The target is the Mu-like prophage FluMu N-terminal domain-containing protein from Thalassospira, possibly just one domain of it: MKSQMIIAGLIRRSGTSKKTGNQYDFWTATVLNKPIIQGVTAAAHGFDASEMSCDPAVAMTLRDSKFPVTCDAQLRLDRDNKAIIEVATPTTQKAVAA

The starting binder is a nanobody (VHH): QVQLQESGGGLVEAGGSLRLSCLGSGLTLSNYLMGWFRQAPGKEREFVASIGWYTGSTNYADSVKGRFTISRDNAKNTVYLQMSSLKPEDTAVYYCAGFRFNGFNVWGQGTQVTVSS

In silico complex, binder last:
Amino acid sequence: MKSQMIIAGLIRRSGTSKKTGNQYDFWTATVLNKPIIQGVTAAAHGFDASEMSCDPAVAMTLRDSKFPVTCDAQLRLDRDNKAIIEVATPTTQKAVAA
Amino acid sequence: QVQLQESGGGLVEAGGSLRLSCLGSGLTLSNYLMGWFRQAPGKEREFVASIGWYTGSTNYADSVKGRFTISRDNAKNTVYLQMSSLKPEDTAVYYCAGFRFNGFNVWGQGTQVTVSS
Repeated sequence: MKSQMIIAGLIRRSGTSKKTGNQYDFWTATVLNKPIIQGVTAAAHGFDASEMSCDPAVAMTLRDSKFPVTCDAQLRLDRDNKAIIEVATPTTQKAVAA
Repeated sequence: QVQLQESGGGLVEAGGSLRLSCLGSGLTLSNYLMGWFRQAPGKEREFVASIGWYTGSTNYADSVKGRFTISRDNAKNTVYLQMSSLKPEDTAVYYCAGFRFNGFNVWGQGTQVTVSS
């Protein structure tokens, strides 16, 4: 699945679980959504940020970007149909004609 | 309660055209990444097309580029898939889906498209 998205940051988490002793090492992206005023959400301004899993290649591609960065992304869906970022490339925007 | 309902499927001869519709209830589709997916018997579900919320940018699977067009009519809360130059390999159940980047997803029940040779 392909989509444009706004990536506000990339975070690597690494360590050993105190509960299981298992090692973990993974990347997440902070992604911006349009806020929705619905249900218990009474008002909103700006963006509604959330975290998505991403493959390590995304971090390598974007490491020197100025965040937030608008990207063209390739996504895969997990077994719960939640999106995971496989590849993200900064979108080149053309200048608006005068 | 949020729902997506597809319509416009049917039987069509190869080379023909169909327009699929996806009507949203309980959600405003322009706030979501909206997509069309399809699943042929015995195959995994595959991506067809998407339309984004931020810029309205569209994306297509290579197999449908130049033949299919995704669009959105915000006044009708509806997403469309215009299919042209249909081939027998386009035969599948077509699903509309909506996504946010916080794990939210919603799927329609699907509409059958059958392309006869």

The site is mostly strand surface, including the target's N-terminal stretch from Met1 to Ile6, its Val31, Asn33 and Met52, and its Leu75 and Leu77. Target loops around Lys34 to Gln38 and at Asp80 border it. Residues are numbered sequentially along each chain, without an antibody numbering scheme.

All structures here are computed, and each verdict on binding is a prediction from the modelled interface, not a measurement. Each candidate is built on and compared with the baseline, the best design up to that point.

## Candidate 1: L33Q/Y54R/N102Y

In the binder, CDR1 Leu33 packs on target Met1 and Ser3, CDR2 Tyr54 packs on target Ile6, and CDR3 Asn102 grazes target Asn33 and Ser50. Together, the mutations are predicted to be very damaging, and no reliable pose emerges. Putting polar side chains at two packing positions could be costly, as could the added bulk at 102, but the effects can't be separated.

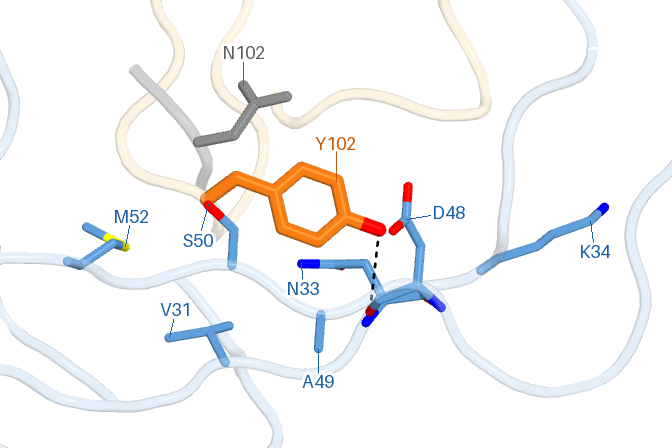
N102Y near target Asn33, Ser50 and Met52, with the old side chain gray, the new one orange and target residues blue. These views use one predicted model apiece and draw its polar contacts as dashes; a bond that most other predictions lack is treated as absent in the text.

## Candidate 2: Y32F

The binder's Tyr32, in CDR1, rests against target Ile36, and this mutation removes only its hydroxyl. The modelled interface deteriorates sharply, leaving the binder without a dependable placement. Phenylalanine should pack on isoleucine just as well, so the contacts don't explain this.

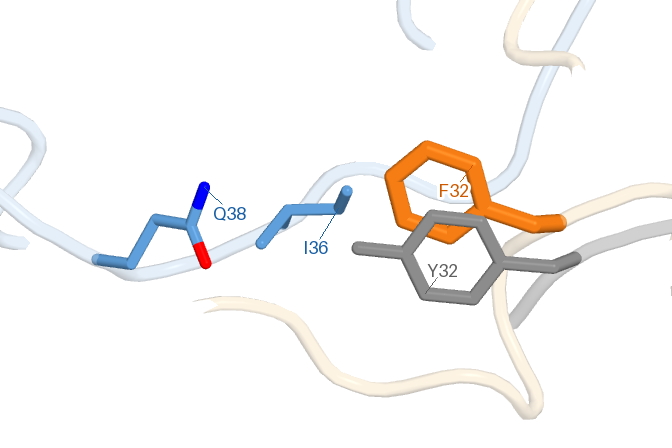
Y32F with target Ile36 and Gln38.

## Candidate 3: Y32M/N105H

Tyr32, the ring on target Ile36, becomes a flexible methionine. Histidine replaces CDR3 Asn105, which hydrogen-bonds to the backbone of target Asp80 and Asn81 and packs on the latter. This is expected to be a much weaker binder, with no convincing complex. Histidine may not reproduce the amide's bonding geometry, though the change at 32 could be enough by itself.

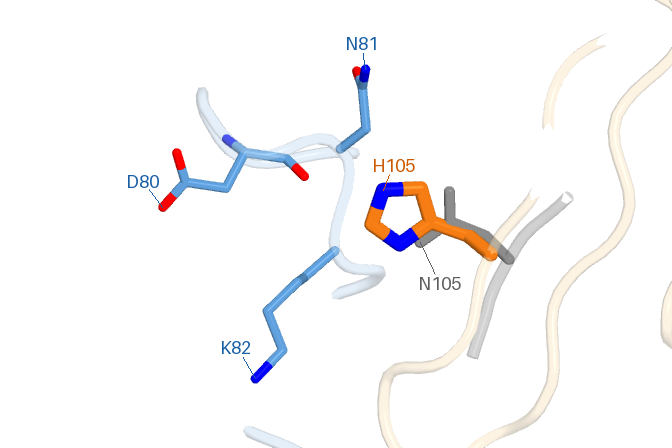
N105H beside target Asp80, Asn81 and Lys82.

## Candidate 4: R100Y

Arg100 in CDR3 packs on target Asn33 and Ile36, hydrogen-bonds to the Lys34 backbone and forms a salt bridge with Asp48. Tyrosine here is predicted to strengthen binding, and R100Y enters the baseline.

The salt bridge goes, but Tyr100 keeps the other contacts and also packs on target Lys34. Elsewhere, binder Tyr54 gains packing on target Phe47, while binder Phe101 loses a backbone hydrogen bond to target Ser50. A rigid ring lying along this loop probably offers more than an ion pair that competes with water.

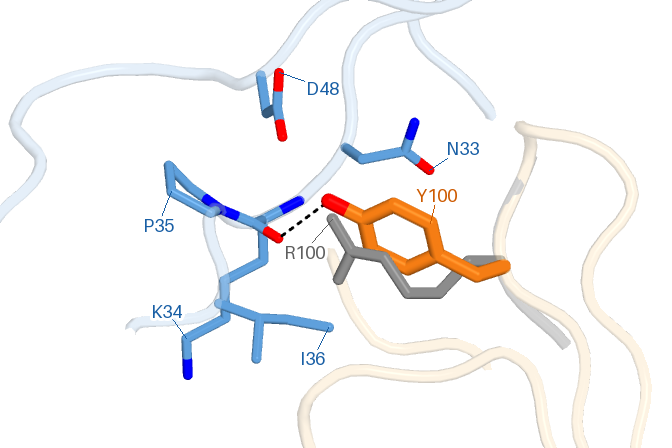
R100Y among target Asn33, Lys34, Ile36 and Asp48.

## Candidate 5: Y32R

Arginine takes the place of the binder tyrosine that packs on target Ile36. The change is predicted to weaken binding greatly, and the pose becomes uncertain. A charged, flexible chain may be a poor partner for isoleucine, but charge can't be the whole story, since neutral phenylalanine also fares badly.

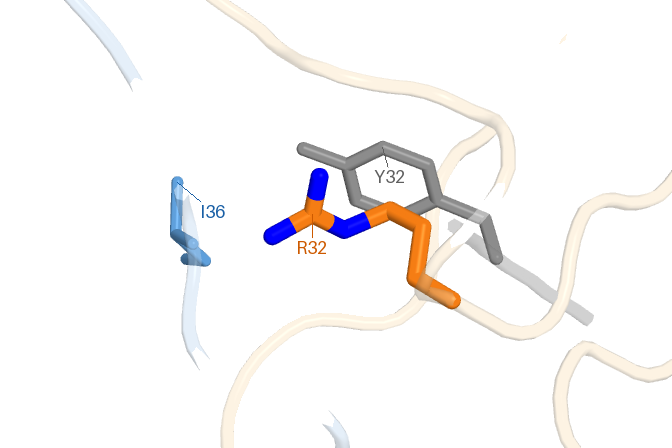
Y32R next to target Ile36.

## Candidate 6: G103L

Gly103 in CDR3 makes only glancing contact with target Lys82. With leucine there, the modelled interface deteriorates severely and no trustworthy pose remains. Glycine allows backbone angles that other residues find difficult, so the loop may need it to turn, or may simply lack room for a side chain.

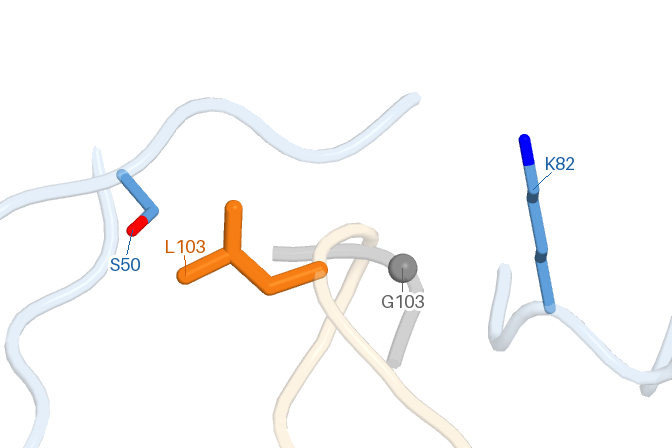
G103L laid onto the earlier design's pose, near target Ser50 and Lys82.

## Candidate 7: F101M

Phe101 in CDR3 covers a hydrophobic patch made of target Met5, Val31, Met52 and Leu75, and its backbone hydrogen-bonds to target Asn33. Methionine is predicted to be highly damaging, with no settled binding mode. It is hydrophobic too, so the patch may care about shape or rigidity as well as nonpolar character.

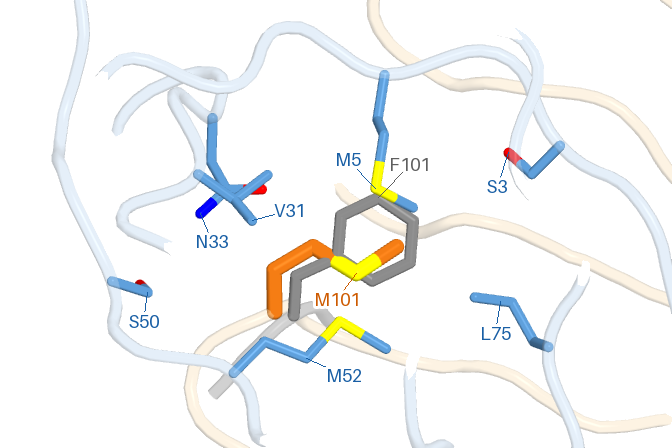
F101M with target Met5, Val31, Met52 and Leu75.

## Candidate 8: Y32L

Here the binder's Tyr32 gives way to leucine, an aliphatic partner for its contact, target Ile36. A far weaker binder is expected, and the model can't place it with confidence. Being hydrophobic is apparently not enough at this position.

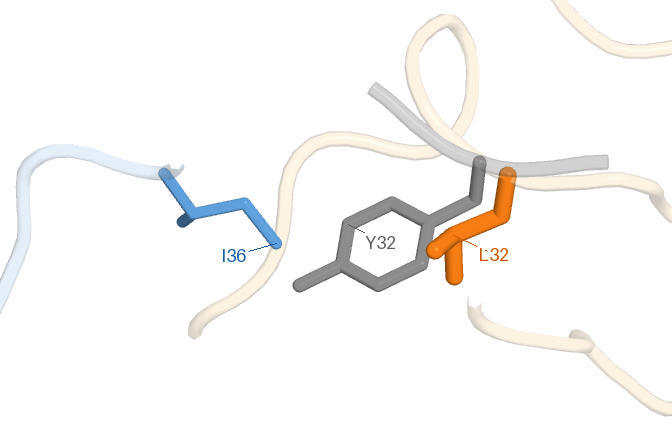
Y32L alongside target Ile36.

## Candidate 9: S50D

The binder's Ser50, in CDR2, hydrogen-bonds to the backbone of target Lys2. Aspartate is predicted to weaken binding substantially.

Asp50 keeps that bond and adds packing on target Met1, but the surroundings shift. Binder Trp53 and Tyr54 both leave target Phe47, and binder Phe101 trades its backbone hydrogen bond to target Asn33 for packing. A larger, charged group may be hard to accommodate here, and it forms no salt bridge with the lysine to compensate.

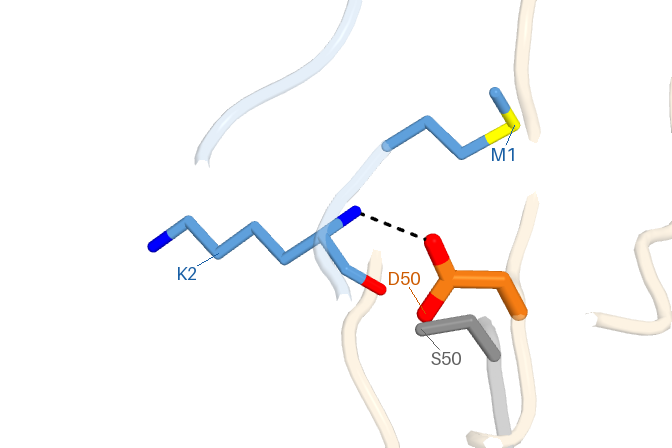
S50D beside target Met1 and Lys2.

## Candidate 10: F99D/G103S

Both mutations are in CDR3, where Phe99 packs on target Met1 and Leu77 and Gly103 brushes target Lys82. The pair is predicted to be strongly damaging, and yields no credible pose. A carboxylate between two hydrophobic side chains is a likely liability, although the loss of glycine may contribute too.

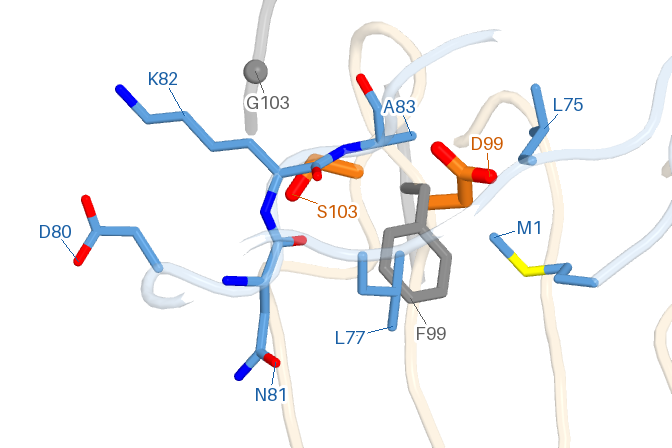
F99D/G103S laid onto the earlier design's pose, with target Met1, Leu77 and Lys82.

## Candidate 11: Y54H/Y100L

Binder Tyr54 packs on target Ile6 and Phe47. Binder Tyr100 lies along target Asn33, Lys34 and Ile36 and hydrogen-bonds to the Lys34 backbone. With both replaced, the modelled interface deteriorates markedly.

His54 only skims target Lys34, and Leu100 retains just Ile36. CDR1 loosens as well: Asn31 loses its hold on target Lys34, and Tyr32 comes off Ile36. Binder Ser50 and Phe101 gain packing on target Met1 and Asn33, respectively, but the weaker grip on the target's loop probably outweighs that.

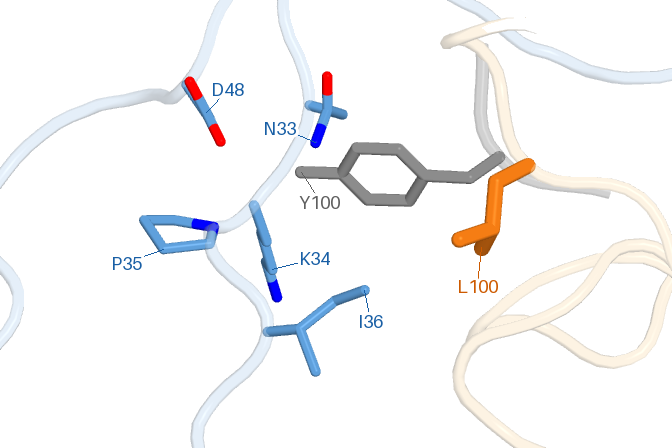
Y100L with target Asn33, Lys34 and Ile36.

## Candidate 12: N102H

Asn102 in CDR3 is only just in contact with target Ser50. Histidine is expected to make a much weaker binder, and no reliable complex is found. So slight a contact doesn't account for this; perhaps the asparagine helps shape its own loop.

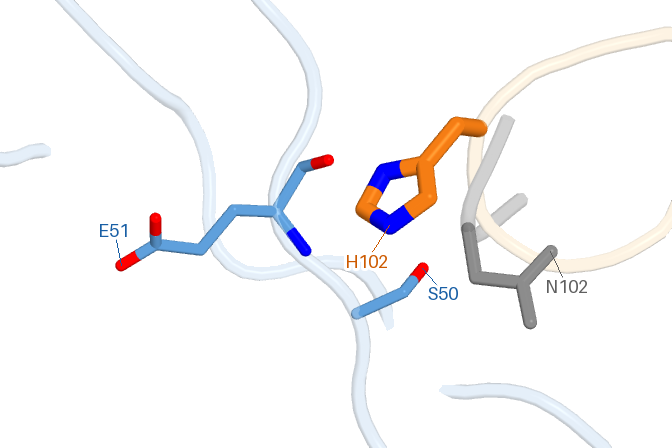
N102H near target Ser50 and Glu51.

## Candidate 13: Y54K/Y100S/N102F

These mutations replace binder Tyr54, on target Ile6 and Phe47; Tyr100, on target Asn33, Lys34 and Ile36; and Asn102, at the edge of target Ser50. Predicted binding weakens drastically, with no well-defined pose. Two aromatic packing surfaces vanish while a ring arrives at the apparently sensitive position 102, and any of these could be responsible.

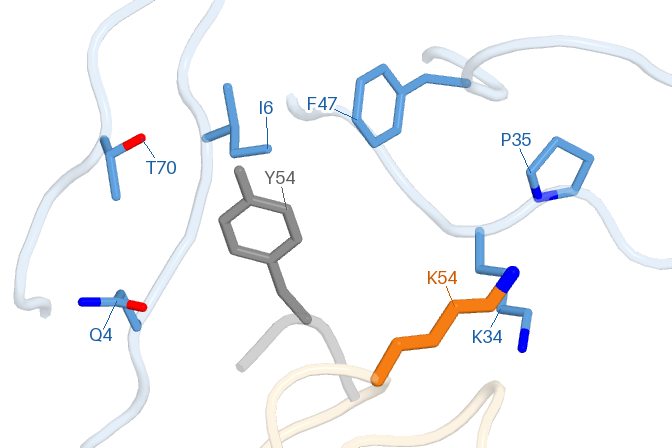
Y54K laid onto the earlier design's pose, near target Gln4, Ile6 and Phe47.

## Candidate 14: Y32I

Isoleucine replaces binder Tyr32 opposite target Ile36. This is predicted to be very damaging, again without a dependable pose. Aromatic, charged and aliphatic replacements have now all fared badly, which suggests that the ring and hydroxyl matter together, possibly for the shape of CDR1.

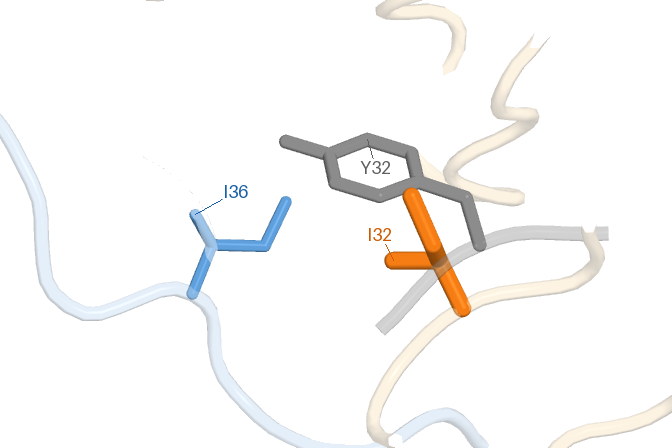
Y32I facing target Ile36.

## Candidate 15: W53S/F101Y

Trp53 in CDR2 packs on target Asn33, Lys34 and Phe47, while binder Phe101 sits on the hydrophobic patch around target Val31 and Met52. The modelled interface deteriorates heavily, and the binder's position is unresolved. Serine gives up a broad indole surface and tyrosine brings a hydroxyl to a nonpolar spot; either could be to blame.

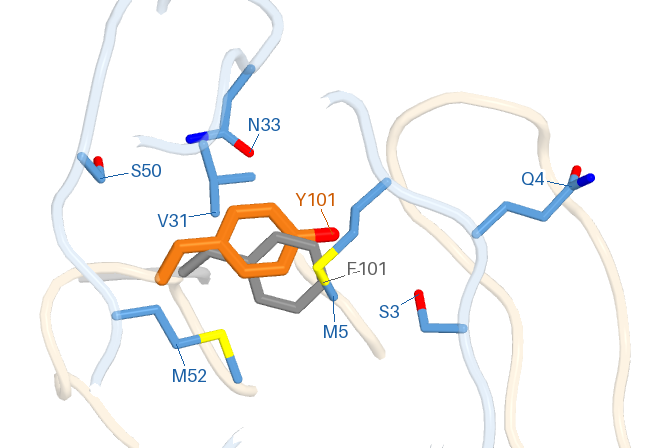
F101Y with target Met5, Val31 and Met52.

## Candidate 16: Y100E

Glutamate replaces the binder tyrosine that runs along target Asn33, Lys34 and Ile36. It is predicted to weaken binding severely, and gives no convincing pose. Besides removing the ring, it puts a negative charge where arginine once paired with target Asp48, so repulsion is plausible.

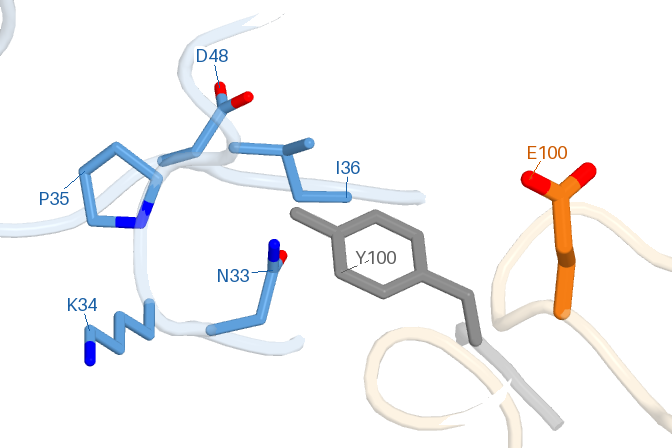
Y100E among target Asn33, Lys34, Ile36 and Asp48.

## Candidate 17: S50G/T55N/F101P

In CDR2, Ser50 hydrogen-bonds to the backbone of target Lys2, and Thr55 to target Gln4. In CDR3, Phe101 covers target Met5, Val31, Met52 and Leu75 and makes a backbone hydrogen bond to Asn33. The combination is predicted to be advantageous, and all three mutations join the baseline.

Gly50 has no lasting target contact, Asn55 both hydrogen-bonds to and packs on target Gln4, and Pro101 packs on target Val31, Asn33 and Met52. Binder Trp53 leaves target Asn33, picking up Met5 and a backbone hydrogen bond to Ser3. In CDR1, the Gly26 backbone bonds to target Gln38, while Asn31 and Leu33 lose packing on target Lys34 and Ser3, respectively.

Proline may stiffen CDR3 and free space for the tryptophan, which flexible methionine and bulky tyrosine would be less likely to do. No mutation here is tested alone, though, so the credit belongs to the set.

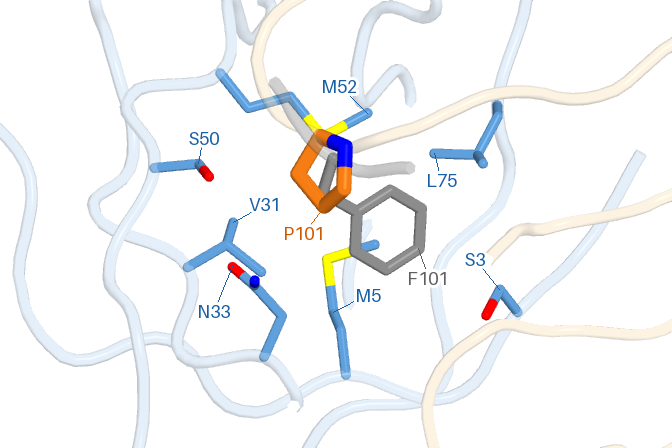
F101P with target Met5, Val31, Asn33 and Met52.

## Candidate 18: L33Y/Y54N

At this stage binder Leu33 packs only on target Met1, and binder Tyr54 on target Gln4 and Ile6. The modelled interface improves, so both mutations are carried forward.

Tyr33 spans target Met1, Ser3 and Leu75, and Asn54 packs on target Gln4 and hydrogen-bonds to its backbone. Framework Phe37 gains contact with target Met1, while binder Asn55 loses its hydrogen bond to Gln4. The larger ring probably fills space that leucine leaves open, and a small amide suits exposed strand backbone, but their shares of the gain are unknown.

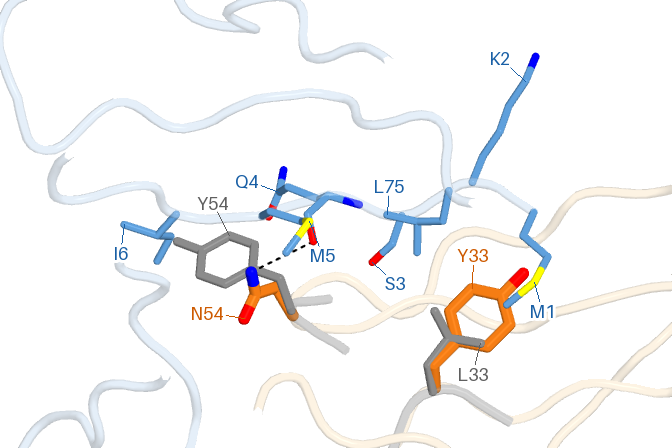
L33Y/Y54N beside target Met1, Ser3, Gln4 and Leu75.

## Candidate 19: Y32F/Y100I/G103L

Binder Tyr32 packs on target Ile36, and Gly103 grazes target Lys82. Binder Tyr100 packs on target Asn33 and Ile36, with hydrogen bonds to Asn33 and the Lys34 backbone. The triple mutant is expected to be a far weaker binder and has no reliable pose. Y32F and G103L were each predicted to be damaging on earlier baselines, so little can be concluded about isoleucine, although its side chain can't hydrogen-bond.

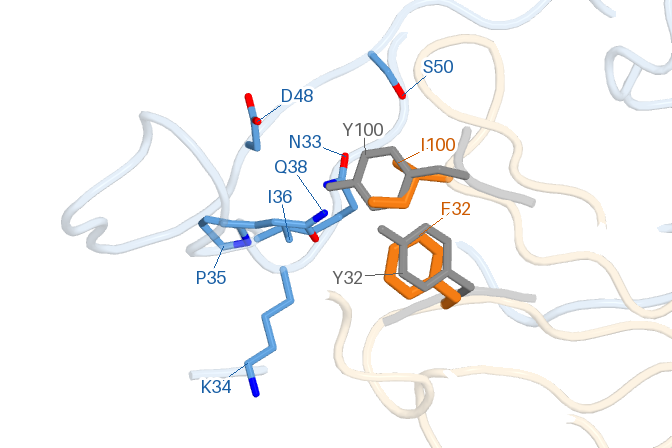
Y32F/Y100I with target Asn33, Lys34 and Ile36.

## What this target wants

The best design overall is candidate 18, which carries L33Y/S50G/Y54N/T55N/R100Y/F101P. It has a confidently modelled interface and is predicted to bind much more strongly than the starting nanobody.

Its sequence: QVQLQESGGGLVEAGGSLRLSCLGSGLTLSNYYMGWFRQAPGKEREFVAGIGWNNGSTNYADSVKGRFTISRDNAKNTVYLQMSSLKPEDTAVYYCAGFYPNGFNVWGQGTQVTVSS

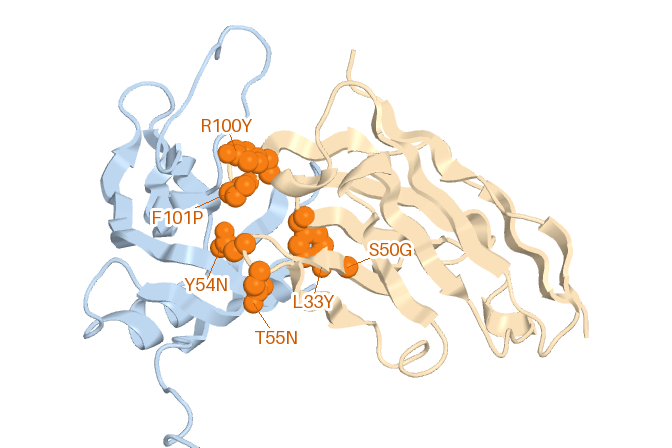
The whole final complex, with the target pale blue, the binder pale orange and side chains that differ from the start as orange spheres.

The predictions favor aromatic cover on the target's hydrophobic surface. Binder Tyr33, Phe37, Phe47 and Phe99 gather around target Met1, Trp53 reaches target Met5 and Leu75, and Phe37, Phe99 and Trp107 meet target Leu77. Compact Pro101 suits target Val31 and Met52, at least in company with Gly50 and Asn55.

At the target's Asn33 to Ile36 stretch, they favor tyrosine at binder positions 32 and 100. Tyr100 combines packing with hydrogen bonds and is the only gain traced to a single mutation, while no replacement tried for Tyr32 is predicted to be tolerated.

Neutral amides appear to suit the exposed target backbone: binder Asn54 at Gln4, Asn59 at Lys2, and Asn105 at Asp80 and Asn81. Binder Arg45 adds a hydrogen bond to target Asn81. Like the other framework residues and Asn59, it is never varied, so its role is inferred from the model alone.

The predictions argue against acidic side chains at binder positions 50 and 100, and less directly at 99, and against methionine at 101. They also favor leaving Asn102 and Gly103 alone: both hardly touch the target, yet every candidate that enlarges either is predicted to bind far more weakly.